# Mutating a minibinder against the toxin HicA

The target is the toxin HicA from the Parcubacteria group.

Target sequence: MPKQKPLSGKEVIKIFESHGFQIKRSVGSHVRLTLFQDGNSYHITIPLHDELKKGTLHSIIKDFELSFGKEETNKWFFN

Starting binder: PIYDFREATEEEKEQVKKVLERDGYDPESESESDIYAMARYGAVFMKETGKTFDTVTAKELIDAMMDYAAKEEEYRKKYGQ

Modelled complex:
């Protein structure tokens, strides 16, 4: 398996924003992003950590893949 | 809709850390204030849905924090000081 890139919360937010997500709100050090597409609403919450831990990033990657597919996910999240 | 926005207990905060770790998250990366918020708003979510710390997921606790913090602010503006 390819290795996950080491990514910050801010870098992950930028990746999601480049795919149509918009910042909805923040609570503490967590940012909610929303994508509204084809009458559906999709949400993700990103912690603003300087480097996301593997388990946290894994969960985020799974959500990205559900929205954008495996090839796009590999491009942005894997080496 | 009536929400019980009571203070989280120390036991509830410890249970949140256990749920995060169980689900592959890292509770040590979270601030104490965020753990508190997950516990406080997670309790509301669990009451509304009938879930317990044995059945709730870390993602659900984080989502509850994001959702119910907004609802508490709206409720306080509308009905309280």
């Amino acid at each position: 398996m390819p290795k996950q890139k080491p990514l910050s919360g801010k870098e992950v937010i930028k990746i999601f924003e480049s795919h149509g997500f918009q910042i909805k709100r923040s609570v503490g050090s967590h940012v909610r992003l929303t994508l509204f597409q084809d009458g559906n609403s999709y949400h993700i919450t990103i912690p603003l950590h300087d480097e996301l831990k593997k388990g946290t990033l894994h969960s985020i990657i799974k959500d990205f893949e559900l929205s954008f597919g495996k090839e796009e996910t590999n491009k942005w999240f894997f080496n | 809709p009536i929400y019980d926005f009571r203070e989280a207990t120390e036991e509830e905060k410890e249970q949140v850390k256990k749920v995060l770790e169980r689900d592959g998250y890292d509770p040590e990366s979270e601030s104490e204030s965020d753990i508190y918020a997950m516990a406080r708003y997670g309790a509301v979510f669990m009451k509304e849905t009938g879930k317990t710390f044995d059945t709730v997921t870390a993602k659900e606790l984080i989502d509850a924090m994001m959702d119910y913090a907004a609802k508490e602010e709206e409720y306080r503006k509308k009905y309280g000081q």

All structures and outcomes here are computed predictions, with no experiment behind them.

## The binder's loop

The first candidate combines G24P and E30Y and is predicted to destabilize the complex severely. Both positions lie in the loop between binder helices 1 and 2, where Gly24 grazes target Gly55 and Thr56, and Glu30 hydrogen-bonds to target His30. The candidate has no reliable pose. Proline may restrict the backbone, or tyrosine may be too bulky.

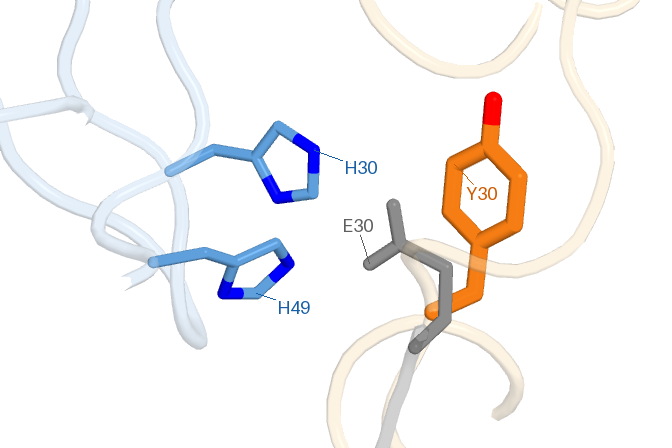
E30Y near target His30 and His49, with the old side chain gray, the new one orange and target residues blue. The close-ups each come from a single predicted structure, whose polar contacts are dashed; only those that persist from model to model count as bonds in the text.

Y25I, in the same loop, is predicted to destabilize the complex. Tyr25 rests against target Thr56 and hydrogen-bonds to target Ser59. Isoleucine only brushes Thr56, and binder Asp26 also loses its contact with target Lys53. A short, branched side chain probably cannot match the ring's reach.

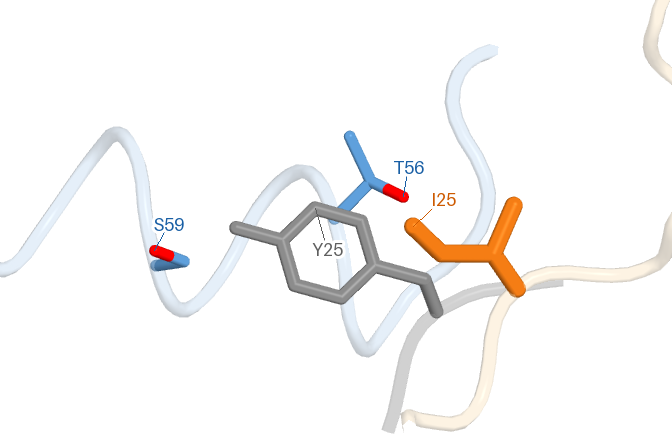
Y25I beside target Thr56 and Ser59.

Pairing Y25T with E30G is predicted to destabilize the complex greatly. Together they remove the ring on target Thr56 and the carboxylate bonded to target His30, and no dependable pose emerges. Losing both holds may leave the loop unanchored.

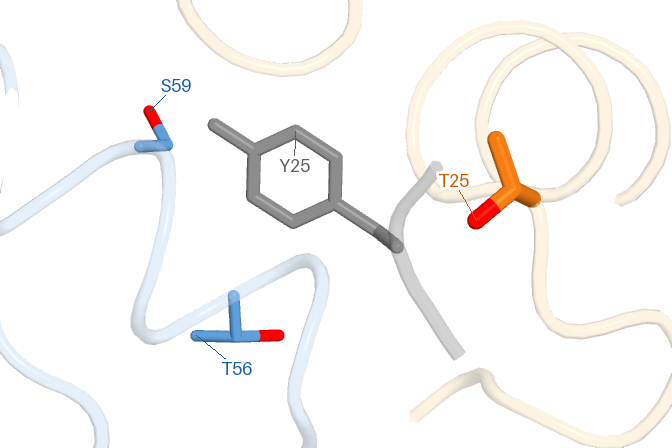
Y25T, overlaid on the earlier pose, with target Thr56 and Ser59.

## The helices and loop around target His30 and Lys53

For M66L, in binder helix 3, the prediction is a less stable complex. Met66 lies across target Ser26, Val27, His30, Val31, Arg32 and Thr45. Leu66 gains a backbone hydrogen bond to target Arg25 but loses His30 and Val31. Methionine's flexible, unbranched chain seems to follow these strands more closely.

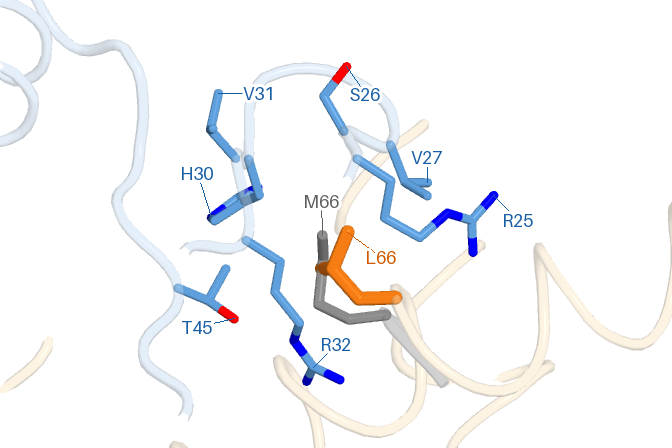
M66L among target Arg25, Ser26, Val27, His30, Val31, Arg32 and Thr45.

M38L, in helix 2, leaves predicted stability about the same, so the starting design remains the running best. Met38 only skims target His30, and leucine makes no lasting contact. Binder Asp34 loses its hydrogen bond to His30, and Met66 its contact with target Val31, apparently at little cost.

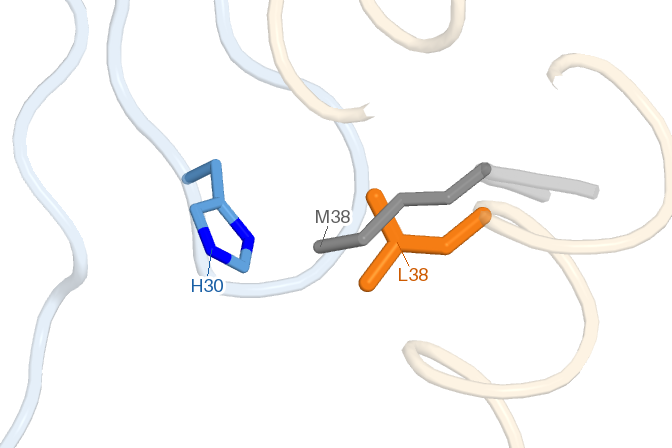
M38L next to target His30.

A candidate carrying Y25L and A69I is predicted to destabilize the complex. The binder shifts to a different pose, with Leu25 making no steady target contact. In helix 3, Ile69 meets target His30, whereas Ala69 met target Val27. Either the missing ring or the added bulk could drive the shift.

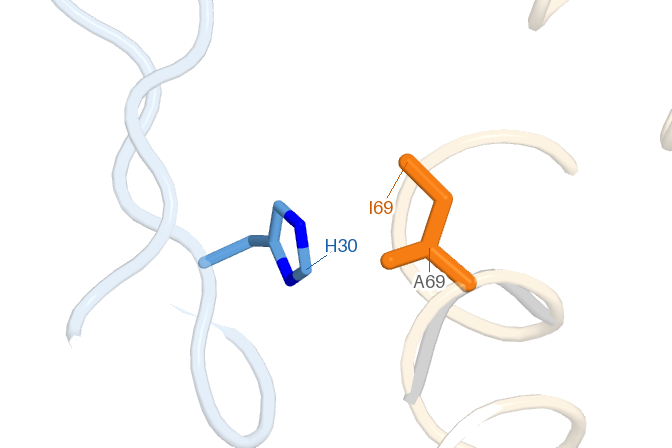
A69I and target His30, with the old binder overlaid on the new pose.

Together, the loop mutations G24Q and D26I are predicted to destabilize the complex. Gln24 still grazes target Gly55 and Thr56, and Ile26 still leans on target Lys53, although binder Met66 loses target Val31. These small differences do not explain the result. Glycine's flexibility, or a negative charge near the lysine, may matter.

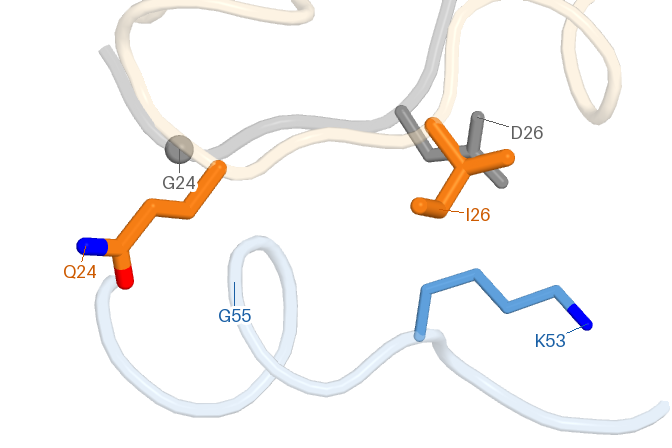
D26I and G24Q with target Lys53 and Gly55.

With D34S and A70Y, the complex is predicted to be strongly destabilized. Asp34 sits against target His30 and hydrogen-bonds to both it and the backbone of target Ser29, while Ala70, in helix 3, touches target Arg25. The candidate cannot be placed with confidence. Serine may fall short of these partners, or tyrosine may crowd the arginine.

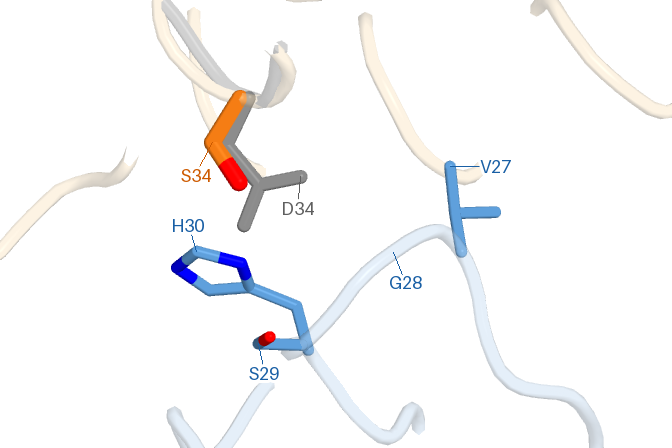
D34S, overlaid on the earlier pose, with target Val27, Gly28, Ser29 and His30.

E30N plus M66Y is predicted to destabilize the complex sharply, and yields no trustworthy pose. Asparagine shortens and neutralizes the side chain that reached target His30. Tyrosine puts a rigid ring where methionine fitted along the target's strands. Either could be responsible.

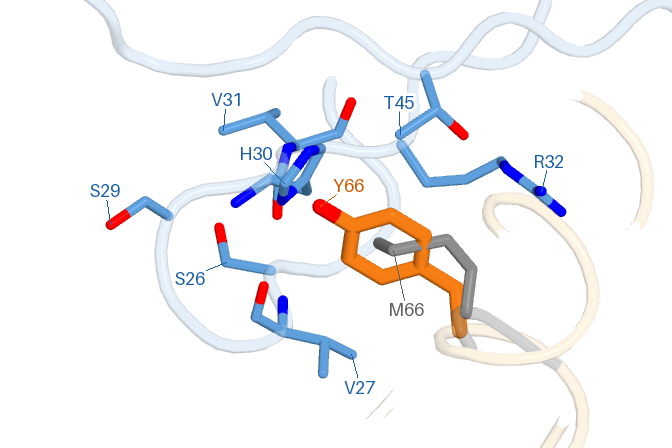
M66Y, overlaid on the earlier pose, with target residues including Val27, His30, Arg32 and Thr45.

## Charged side chains on the helices

Combining D34N with K59R is predicted to destabilize the complex severely. In the running best, Asp34 bonds to target Ser29 and His30, and Lys59, in helix 3, forms a salt bridge with target Asp63. Both mutations look conservative, yet no reliable pose remains. The charge at position 34 may be important, though arginine's larger head group could also be at fault.

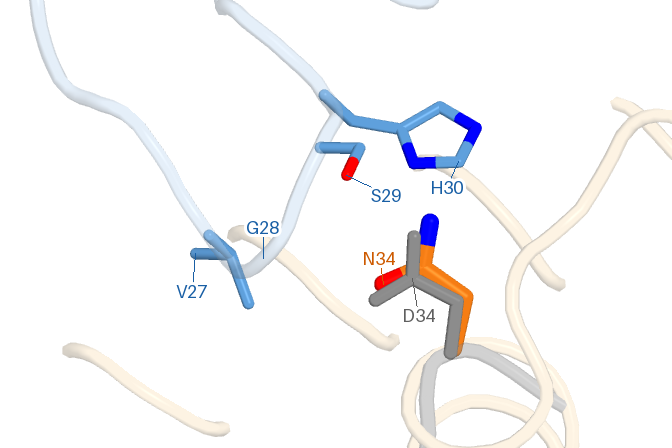
D34N, overlaid on the earlier pose, with target Val27, Gly28, Ser29 and His30.

D63E, in binder helix 3, is predicted to stabilize the complex and becomes the running best. Glu63 keeps the aspartate's salt bridge with target Arg32 and adds a hydrogen bond to target Thr45. The extra methylene plausibly lets one carboxylate reach both. Elsewhere, binder Glu30 gains a hydrogen bond to target His49, while Met66 loses target Val31.

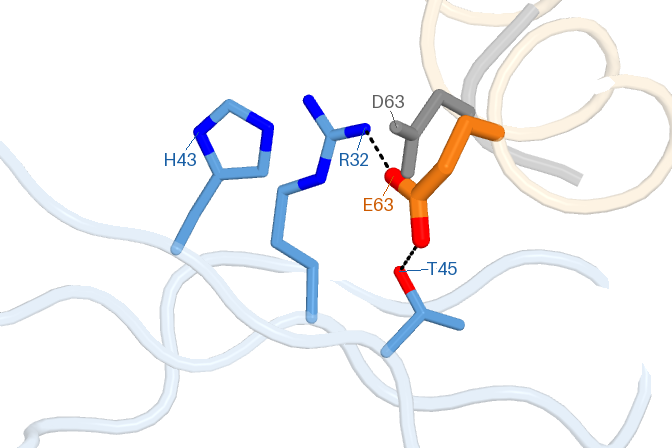
D63E with target Arg32, His43 and Thr45.

## The patches around target Thr56 and Val27

Adding Y25F and A69S is predicted to stabilize the complex, and both are carried forward with D63E. In the preceding design, Tyr25 touches target Thr56 but no longer bonds to Ser59. Phe25 covers target Gly55 as well as Thr56, suggesting that the ring matters more than the hydroxyl. Ser69 trades alanine's contact with target Val27 for a hydrogen bond to target Arg25. The gain cannot be assigned to either mutation alone.

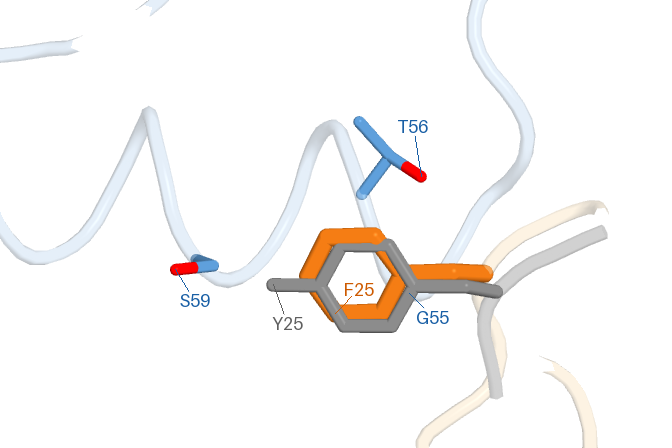
Y25F against target Gly55, Thr56 and Ser59.

On its own, M65S in helix 3 is predicted to destabilize the complex greatly. Met65 nestles against target Val27 and His30, and with serine the binder finds no convincing pose. A small polar side chain probably leaves this patch uncovered.

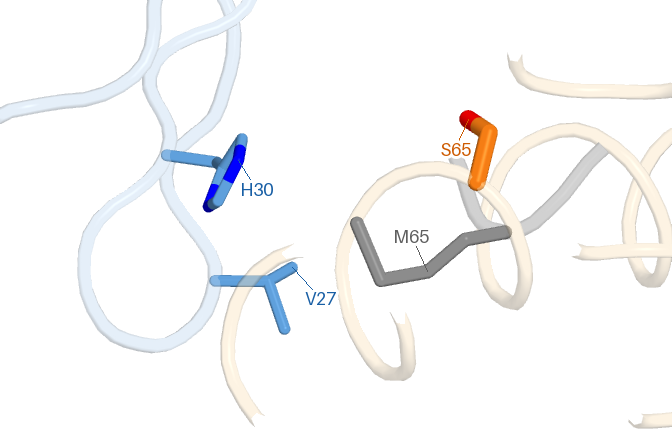
M65S near target Val27 and His30.

## Helix 3 along target Arg25, Arg32 and Thr45

A large destabilization is predicted for E63L with E73H. In the running best, Glu63 engages target Arg32 and Thr45, and Glu73 forms a salt bridge with target Arg25. Neither replacement offers these arginines a negative charge, which may be why no dependable pose appears.

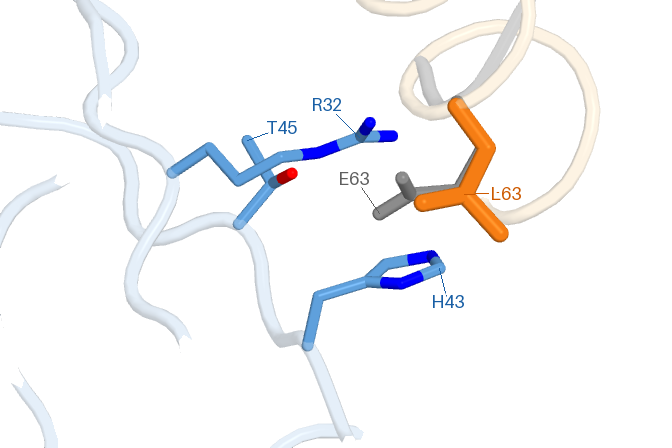
E63L, overlaid on the earlier pose, with target Arg32, His43 and Thr45.

The candidate with D23T and E63K is predicted to destabilize the complex strongly, and its pose is uncertain. Asp23, in helix 1, makes only glancing contact with target Gly55. Lys63 reverses the charge that paired with target Arg32, so repulsion is a plausible cause, although D23T may contribute.

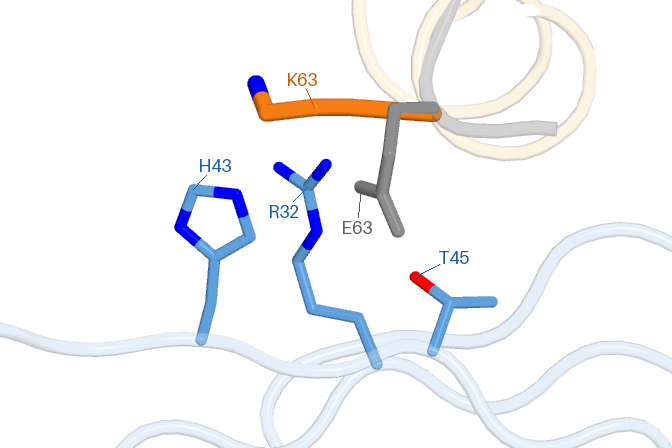
E63K, overlaid on the earlier pose, with target Arg32, His43 and Thr45.

A37N with I62P is predicted to stabilize the complex, giving a new running best. In helix 2, Ala37 has no steady target contact, while Asn37 brushes target Val27. In helix 3, Ile62 touches target Thr45, while Pro62 reaches target His30 too. Proline often disrupts helices, but its compact ring may be tolerated here and allow a closer fit.

Elsewhere, binder Phe25 gains contact with target Ser59, and Glu63 adds a hydrogen bond to the Thr45 backbone. Met66 now rests against target Arg25 in place of a backbone hydrogen bond to it. Either mutation, or both, could underlie the gain.

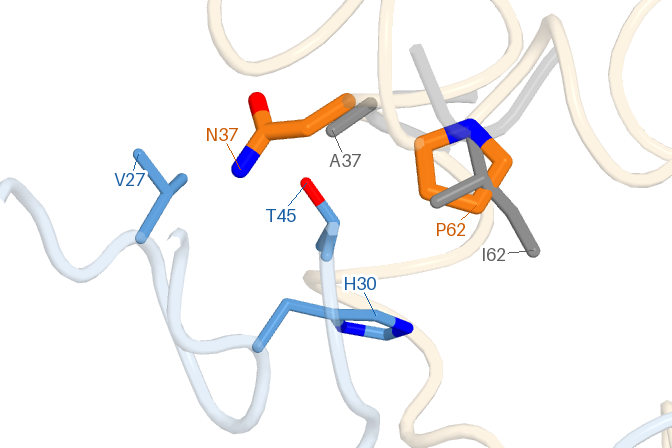
I62P and A37N with target Val27, His30 and Thr45.

## The interface as a whole

The best design overall carries Y25F, A37N, I62P, D63E and A69S. Its interface is modelled with confidence, and its complex is predicted to be far more stable than the starting one.

Final binder: PIYDFREATEEEKEQVKKVLERDGFDPESESESDIYNMARYGAVFMKETGKTFDTVTAKELPEAMMDYSAKEEEYRKKYGQ

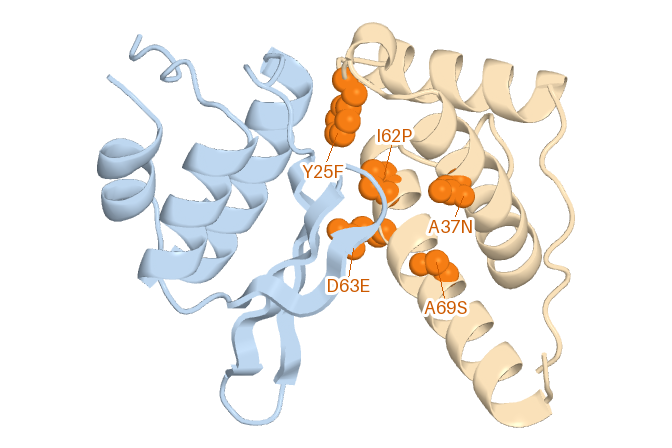
The final complex, with the target pale blue, the binder pale orange and side chains that differ from the start as orange spheres.

The predictions favor a binder that covers HicA's strands with nonpolar side chains and surrounds them with complementary charges. Flexible Met65 and Met66 lie over target Val27 and His30, with compact Pro62 alongside. Acidic Glu63 and Asp67 pair with target Arg32, and glutamate's length at position 63 also secures target Thr45. Ser69 and Glu73 engage target Arg25, while Lys59 pairs with target Asp63.

Outside helix 3, they favor an aromatic ring at position 25 against the target helix bearing Thr56. They also favor keeping Glu30 and Asp34 as hydrogen-bond partners for target His30, although both were changed only in paired mutations.

The changes to avoid, by these predictions, are replacing the ring at 25 with an aliphatic chain, making 65 small and polar, and branching 66. Paired mutations also warn against removing or reversing the negative charges that face the target's arginines.